User: How can a small helical binder cover a patch where exposed leucines and isoleucines sit among charged side chains? The target is a YqgQ family protein from Amphibacillus, possibly one domain of it.

Target: MNSFREVQQLLLRYGIITYIGDRLAEIELSLLEIEELHQQGVLDRSDYQQAVAFLLTERDKIKEERESKN

Starting binder: SIREFIRRRARRILVAIAASISDKFEEAVKNGEDPEGLLEEAIEKARNILKRKLDEREAEELLEGFVEELDDILARLQ

Here is the predicted structure of the unmutated complex.
């Protein structure tokens, strides 16, 4: 899983729309929704692990970018 | 019910916004910046989203709780 769009597409398969207009907030929402799908047992282990790993990495990238662009 | 589903989704969106803004508040404090602009922006974004999903009374109720949450986060960082 290599893009936020792929995470959005995964969530959209379950009818979940994560648009907010702020990428950091969209990442946080996506993490919550991915965890919910996992707890419901509808998301296979590979998709769960890949989505979480990507989302955490992307969150760190955005935080670093915003800090360096003061 | 459909109403409960919509309200639960709205609350989850607010939790996500609060989580994202907590990090922005920390960054602003580190940089010596005034976080009030970030607070106002977050509140307005939440208001616009809630009004699309809920009636006015329900949206304002959730928004009041959201503002209190943000104030608590900011107070803890300062």

Advisor: It has to bury the hydrophobic groups while leaving the charges with water or partners. Its first helix makes most of the starting contacts. All structures and outcomes here are computed, not measured. Each design is compared with the incumbent, the best so far.

User: What about serine in place of Ala16 and glycine in place of Ala19? Both binder alanines touch target Glu28, and Ala16 also meets target Leu29.

Advisor: Predicted binding is weaker, and no reliable pose emerges. Both replacements suit a helix less well than alanine, which may matter.

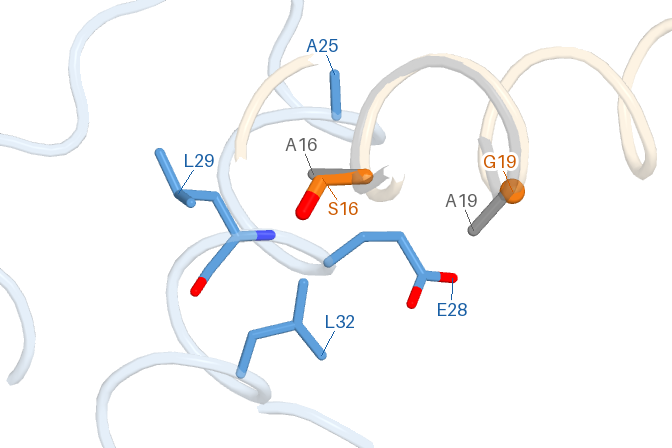
Binder Ser16 and Gly19 overlaid on the starting pose near target Glu28 and Leu29, with old side chains gray, new ones orange and target residues blue. Here and below, any dashes link polar atoms that lie close in one sampled model; only those that persist from model to model count as bonds in the text.

User: And arginine in place of Lys45, with valine in place of Ile49? On the second helix, Lys45 grazes target Ile20, Gly21 and Asp22, while Ile49 rests against Ile20.

Advisor: The calculation disfavors them and cannot place the binder with confidence. Valine may be too short to cover target Ile20.

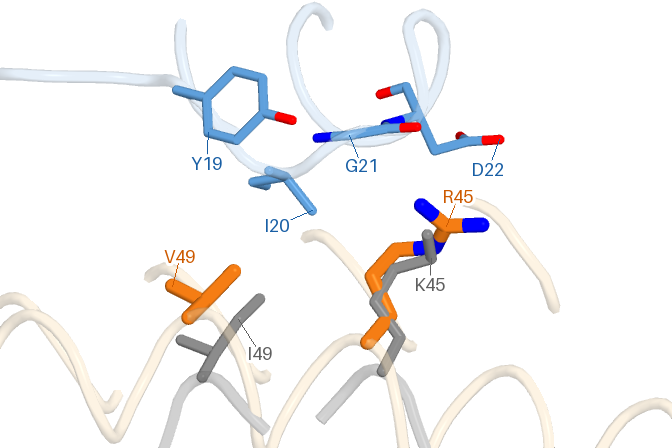
Binder Arg45 and Val49 near target Ile20, Gly21 and Asp22.

User: Take valine in place of Arg9 and tryptophan in place of Arg12. Both arginines pair with target Glu33. Arg9 also hydrogen-bonds to the target's Ile17 backbone, and Arg12 lies against its Leu29 and Leu32.

Advisor: That is a predicted loss, with an uncertain pose. Neither replacement can form a salt bridge, a plausible cause.

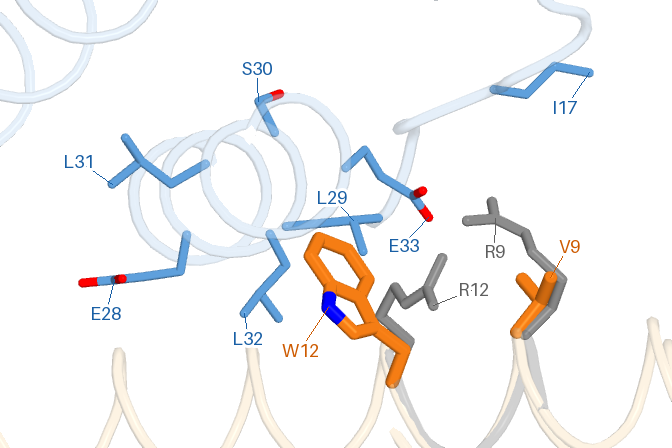
Binder Val9 and Trp12 overlaid on the starting pose near target Ile17, Leu29 and Glu33.

User: How about phenylalanine in place of Arg9 and threonine in place of Ser20, which sits against target Leu24 and Ala25?

Advisor: Binding is predicted to be weaker, again without a dependable pose. The missing charge or threonine's extra methyl could be responsible.

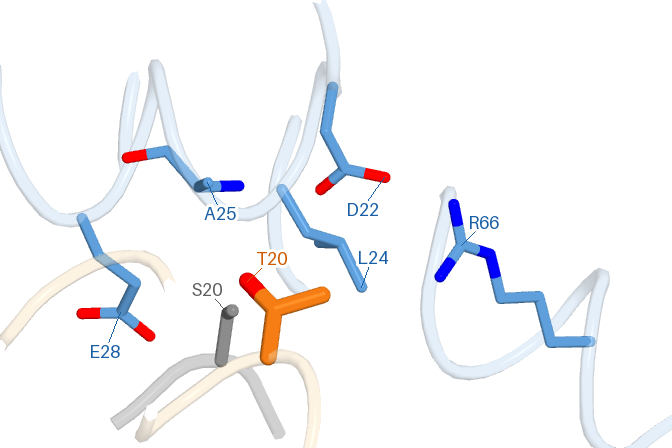
Binder Thr20 near target Leu24 and Ala25.

User: Consider lysine in place of Ala16 and valine in place of Ser20, the binder residues facing target Leu24, Ala25, Glu28 and Leu29.

Advisor: This design is disfavored by the calculation, and its placement is unresolved. Larger side chains may hold the helices apart.

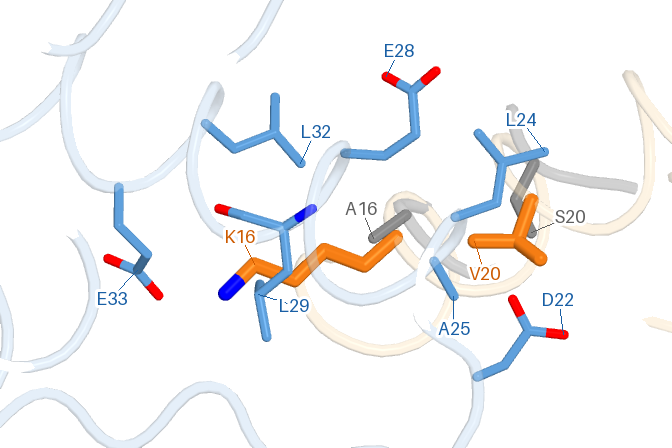
Binder Lys16 and Val20 overlaid on the starting pose near target Ala25, Glu28 and Leu29.

User: What of asparagine in place of Arg9, tyrosine in place of Arg12 and aspartate in place of Lys24? The arginines pair with target Glu33, and Lys24 with target Asp22, close to Arg66.

Advisor: A predicted loss follows, with no trustworthy pose. Giving up positive charges that face target acids probably hurts. The starting binder remains the incumbent.

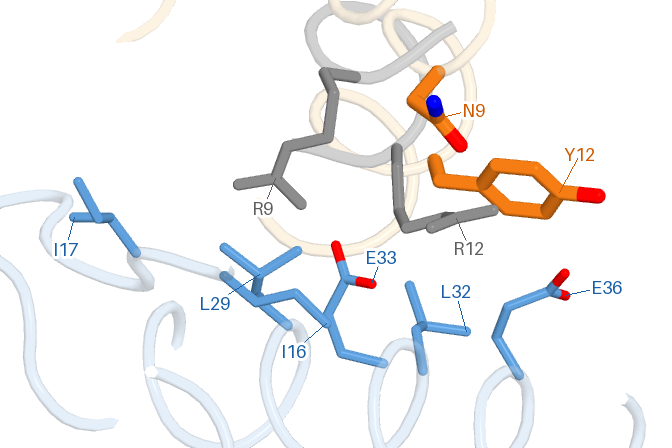
Binder Asn9 and Tyr12 overlaid on the starting pose near target Ile17, Leu32 and Glu33.

User: Try serine in place of Glu27 and arginine in place of Asn31. Glu27 leans on target Arg66, and Asn31 hydrogen-bonds to target Asn70.

Advisor: The predicted gain is large, making this the incumbent. Ser27 only brushes target Arg66 and Asn70, while Arg31 keeps the hydrogen bond and also lies against Asn70. Binder Arg12 gains a salt bridge to target Glu36, and binder Ser20 bonds to target Asp22 and Arg66, though some other contacts lapse. Arginine's reach may help seat the helix, but neither edit is isolated.

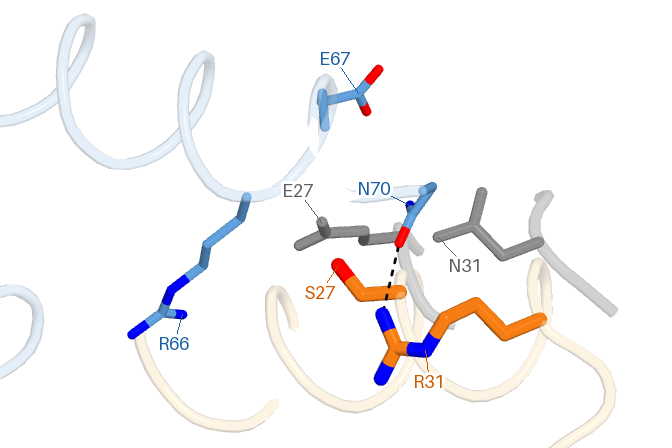
Binder Ser27 and Arg31 near target Arg66, Glu67 and Asn70.

User: Now leucine in place of Ile13, proline in place of Lys24 and histidine in place of Arg31? The old residues contact target Leu29, Asp22 and Arg66, and Asn70, respectively.

Advisor: Predicted binding is weaker. Leu13 shifts to target Ile20, while Pro24 and His31 make no lasting contact. Proline removes a salt bridge and probably disturbs the helix.

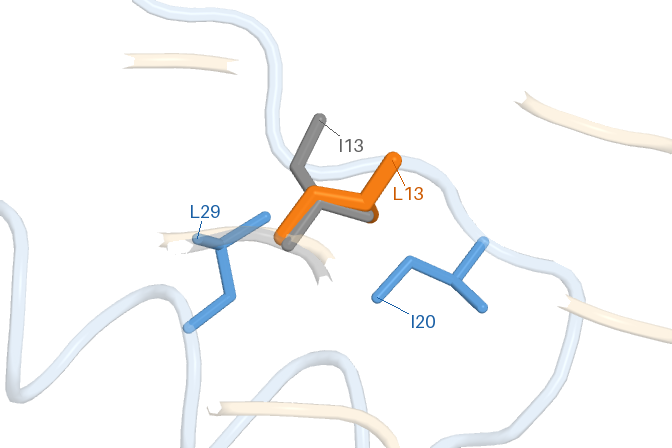
Binder Leu13 near target Ile20 and Leu29.

User: Suppose we have histidine in place of Arg31, tyrosine in place of Lys53 and aspartate in place of Glu58. Only Arg31 steadily touches the target, at Asn70.

Advisor: The calculation strongly disfavors that. His31 touches target Asn70 without the hydrogen bond, Tyr53 skims target Ile17, and Asp58 stays clear. Both histidine designs lose ground, hinting that position 31 benefits from arginine's reach.

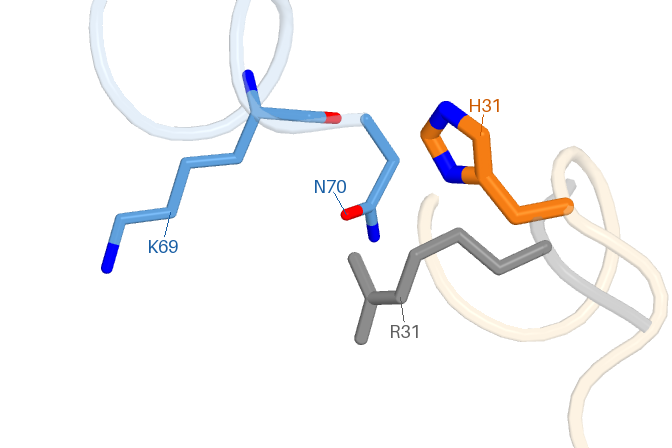
Binder His31 near target Lys69 and Asn70.

User: What happens with lysine in place of Val15, valine in place of Ser27 and lysine in place of Arg52? Val15 touches target Leu32, Ser27 brushes target Arg66 and Asn70, and Arg52 has no steady partner.

Advisor: Predicted binding is much stronger, and this becomes the incumbent. Lys15 still covers target Leu32, and Lys52 stays free. Val27 settles against target Arg66 and Glu67, and binder Arg31 trades its Asn70 hydrogen bond for bonds to their backbone. Binder Arg9 loses its salt bridge. Valine plausibly fits the carbon stems of those charged residues, though the credit cannot be divided.

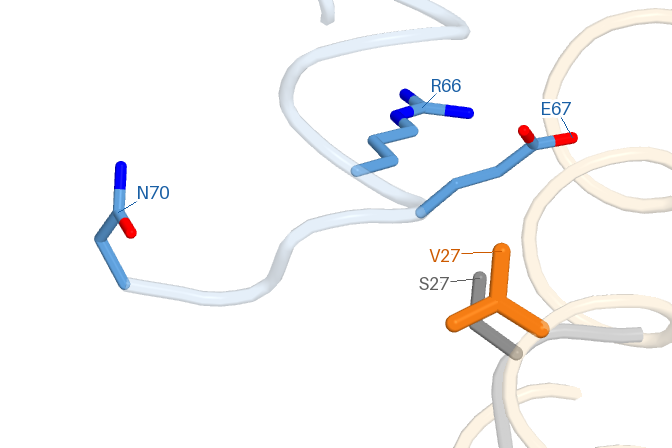
Binder Val27 near target Arg66, Glu67 and Asn70.

User: And lysine in place of Ala19, with tryptophan in place of Val27? Ala19 meets target Glu28, and Val27 meets target Arg66 and Glu67.

Advisor: They bring a large predicted loss. Lys19 touches target Glu28 without forming a salt bridge, and Trp27 retains only Glu67. Binder Ser20 loses its hydrogen bonds, suggesting that the added bulk displaces the helix.

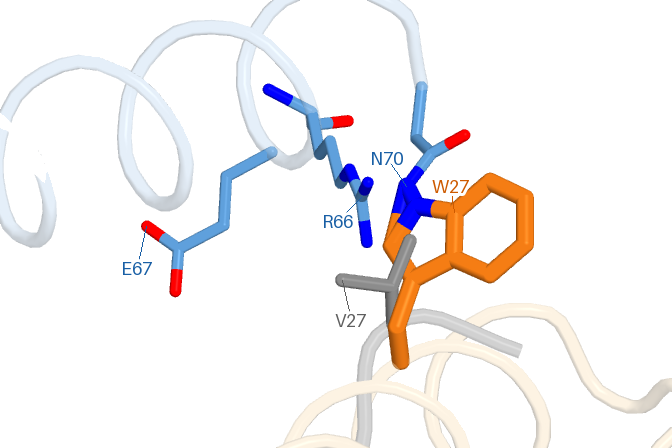
Binder Trp27 near target Arg66 and Glu67.

User: Consider proline in place of Asp23 and serine in place of Lys45. Asp23 pairs with target Arg66 and touches Leu24 and Lys63. Lys45 hydrogen-bonds to the target's Ile20 backbone.

Advisor: Binding is predicted to be far weaker. Pro23 keeps only target Lys63, Ser45 loses contact, and binder Ser20's hydrogen bonds disappear. A mid-helix proline probably distorts this region, besides removing the charge.

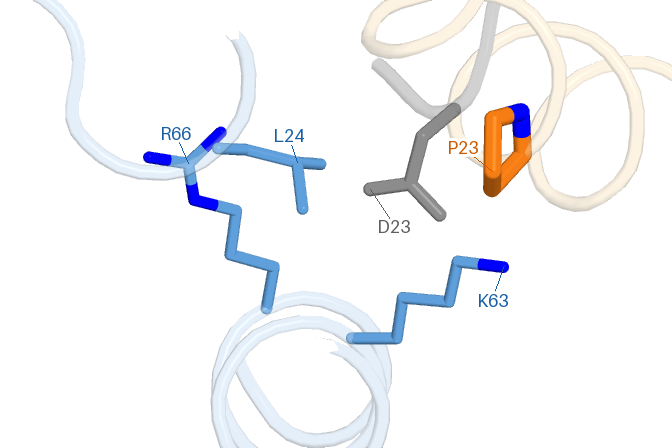
Binder Pro23 near target Leu24, Lys63 and Arg66.

User: How about glutamate in place of Asp23 and arginine in place of Lys24? The originals pair with target Arg66 and Asp22, respectively.

Advisor: The design is disfavored by the calculation. Both salt bridges vanish, Glu23 approaches the like-charged target Glu67, and Arg24 stays beside target Arg66. Side-chain length and shape seem to matter even when charge is preserved.

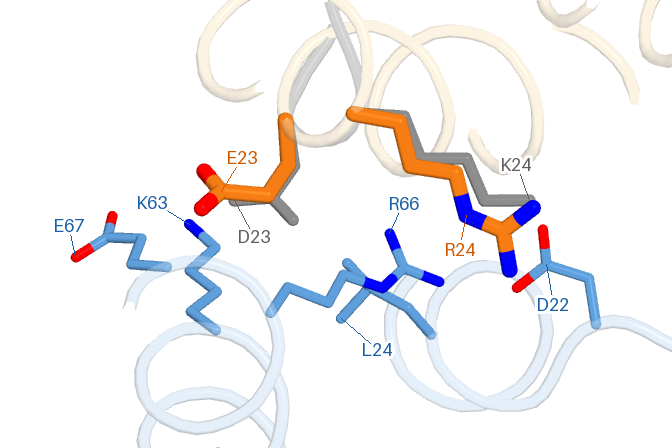
Binder Glu23 and Arg24 near target Asp22, Arg66 and Glu67.

User: Take alanine in place of Lys30, asparagine in place of the binder's Glu33 and methionine in place of Ile49. Lys30 grazes target Glu67, Ile49 now just grazes target Ile20, and this Glu33 has no steady contact.

Advisor: The result is a predicted loss. None of the new residues holds onto the target. Binder Lys45 loses its bond to the target's Ile20 backbone, which may contribute.

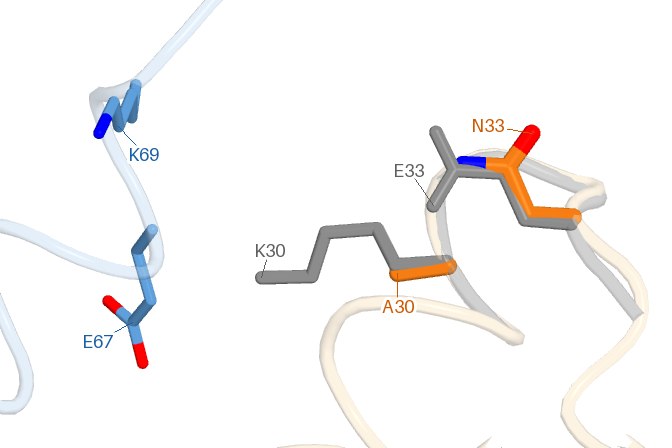
Binder Ala30 and Asn33 with target Glu67 and Lys69.

User: What about glutamate in place of Lys15 and glutamate in place of Asp23? Lys15 covers target Leu32, and Asp23 pairs with target Arg66.

Advisor: Predicted binding is much weaker. Glu15 still touches target Leu32, but brings negative charge to an acidic helix. Glu23 again gives up the salt bridge and nears target Glu67. Repulsion at both positions is a reasonable explanation.

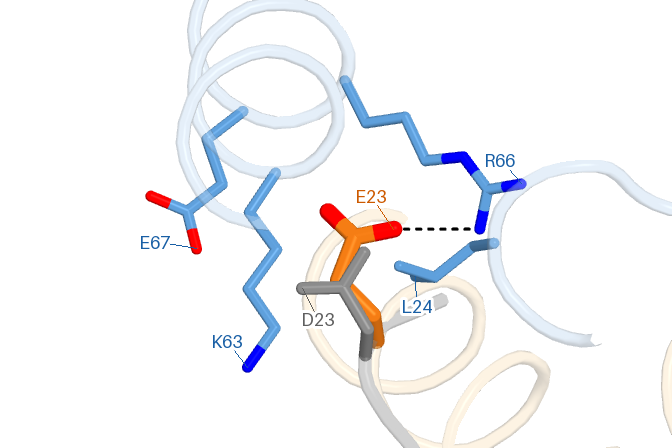
Binder Glu23 near target Leu24, Arg66 and Glu67.

User: Try leucine in place of Lys45 and asparagine in place of Ile49. Lys45 bonds to the backbone of target Ile20, a residue Ile49 scarcely reaches.

Advisor: This is favored by the calculation and becomes the incumbent. Leu45 rests on target Ile20 and Gly21, while Asn49 touches Ile20 and takes over the backbone hydrogen bond. Binder Ile13 regains target Ile20, and binder Arg9 regains target Glu33. The pair apparently serves both the loop's hydrophobic side chain and its polar backbone.

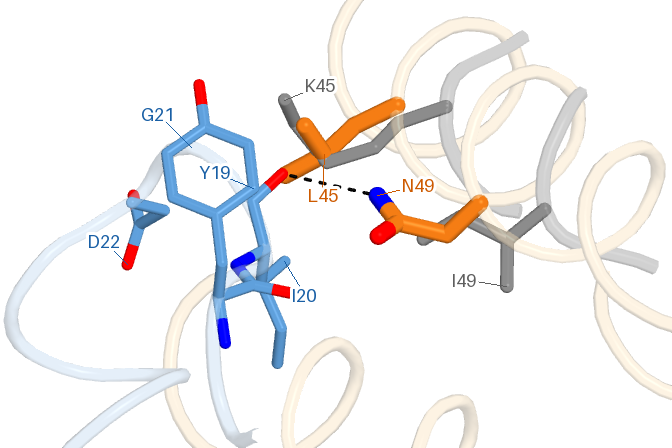
Binder Leu45 and Asn49 near target Ile20 and Gly21.

User: And glutamate in place of Ile13, leucine in place of Val27 and aspartate in place of Asn49? Ile13 covers target Ile20 and Leu29, Val27 meets target Arg66 and Glu67, and Asn49 bonds to the target's Ile20 backbone.

Advisor: The predicted loss is large. Glu13 keeps only target Leu29, Leu27 retains valine's partners, and Asp49 merely brushes target Tyr19. The acids probably suit the hydrophobic patch poorly, and aspartate lacks asparagine's hydrogen-bond donor.

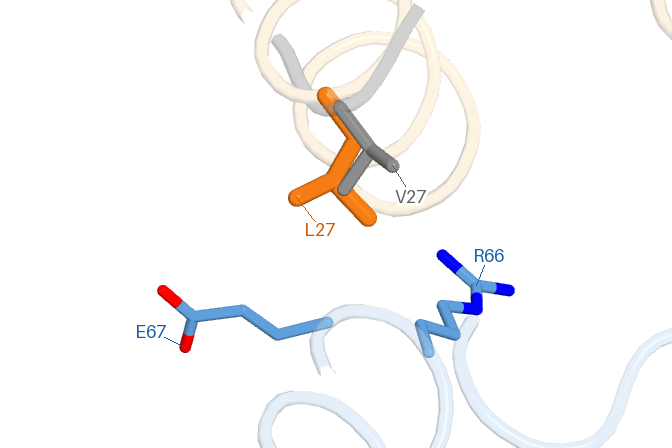
Binder Leu27 near target Arg66 and Glu67.

User: Which design is best overall, and what does this target want?

Advisor: The best carries forward Lys15, Val27, Arg31, Leu45, Asn49 and Lys52. Its modelled interface is confident, and predicted binding is far stronger than at the start.

Final binder: SIREFIRRRARRILKAIAASISDKFEVAVKRGEDPEGLLEEAIELARNNLKKKLDEREAEELLEGFVEELDDILARLQ

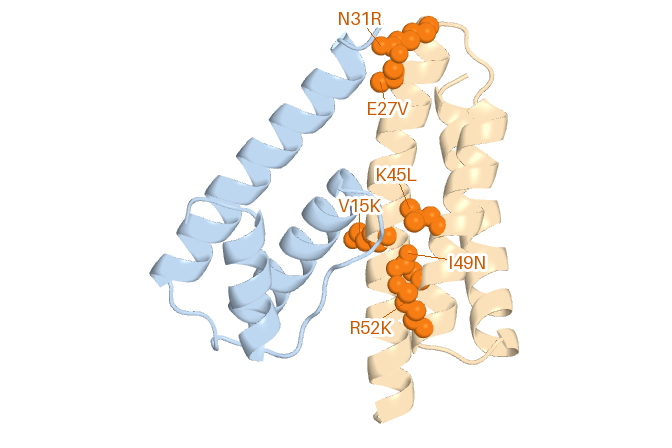
The final complex, with the target pale blue, the binder pale orange and changed side chains as orange spheres.

Edits came in groups, so individual preferences are inferences. The predictions favor small binder residues at 16, 19 and 20, where the helices meet. They favor covering target Ile20 with binder Ile13, Ile17 and Leu45, while Asn49 bonds to its backbone.

Around that core, they favor binder Arg9 and Arg12 facing the target's Glu33 and Glu36 region, Lys15 over target Leu32, Asp23 paired with target Arg66, and Lys24 with target Asp22. Near the target's C-terminus, they favor a compact valine at binder position 27 and an arginine at 31 that reaches the backbone.

They disfavor proline in the contact helix, bulk at its close approaches, acids at binder positions 13, 15 and 49, and lengthening Asp23 to glutamate.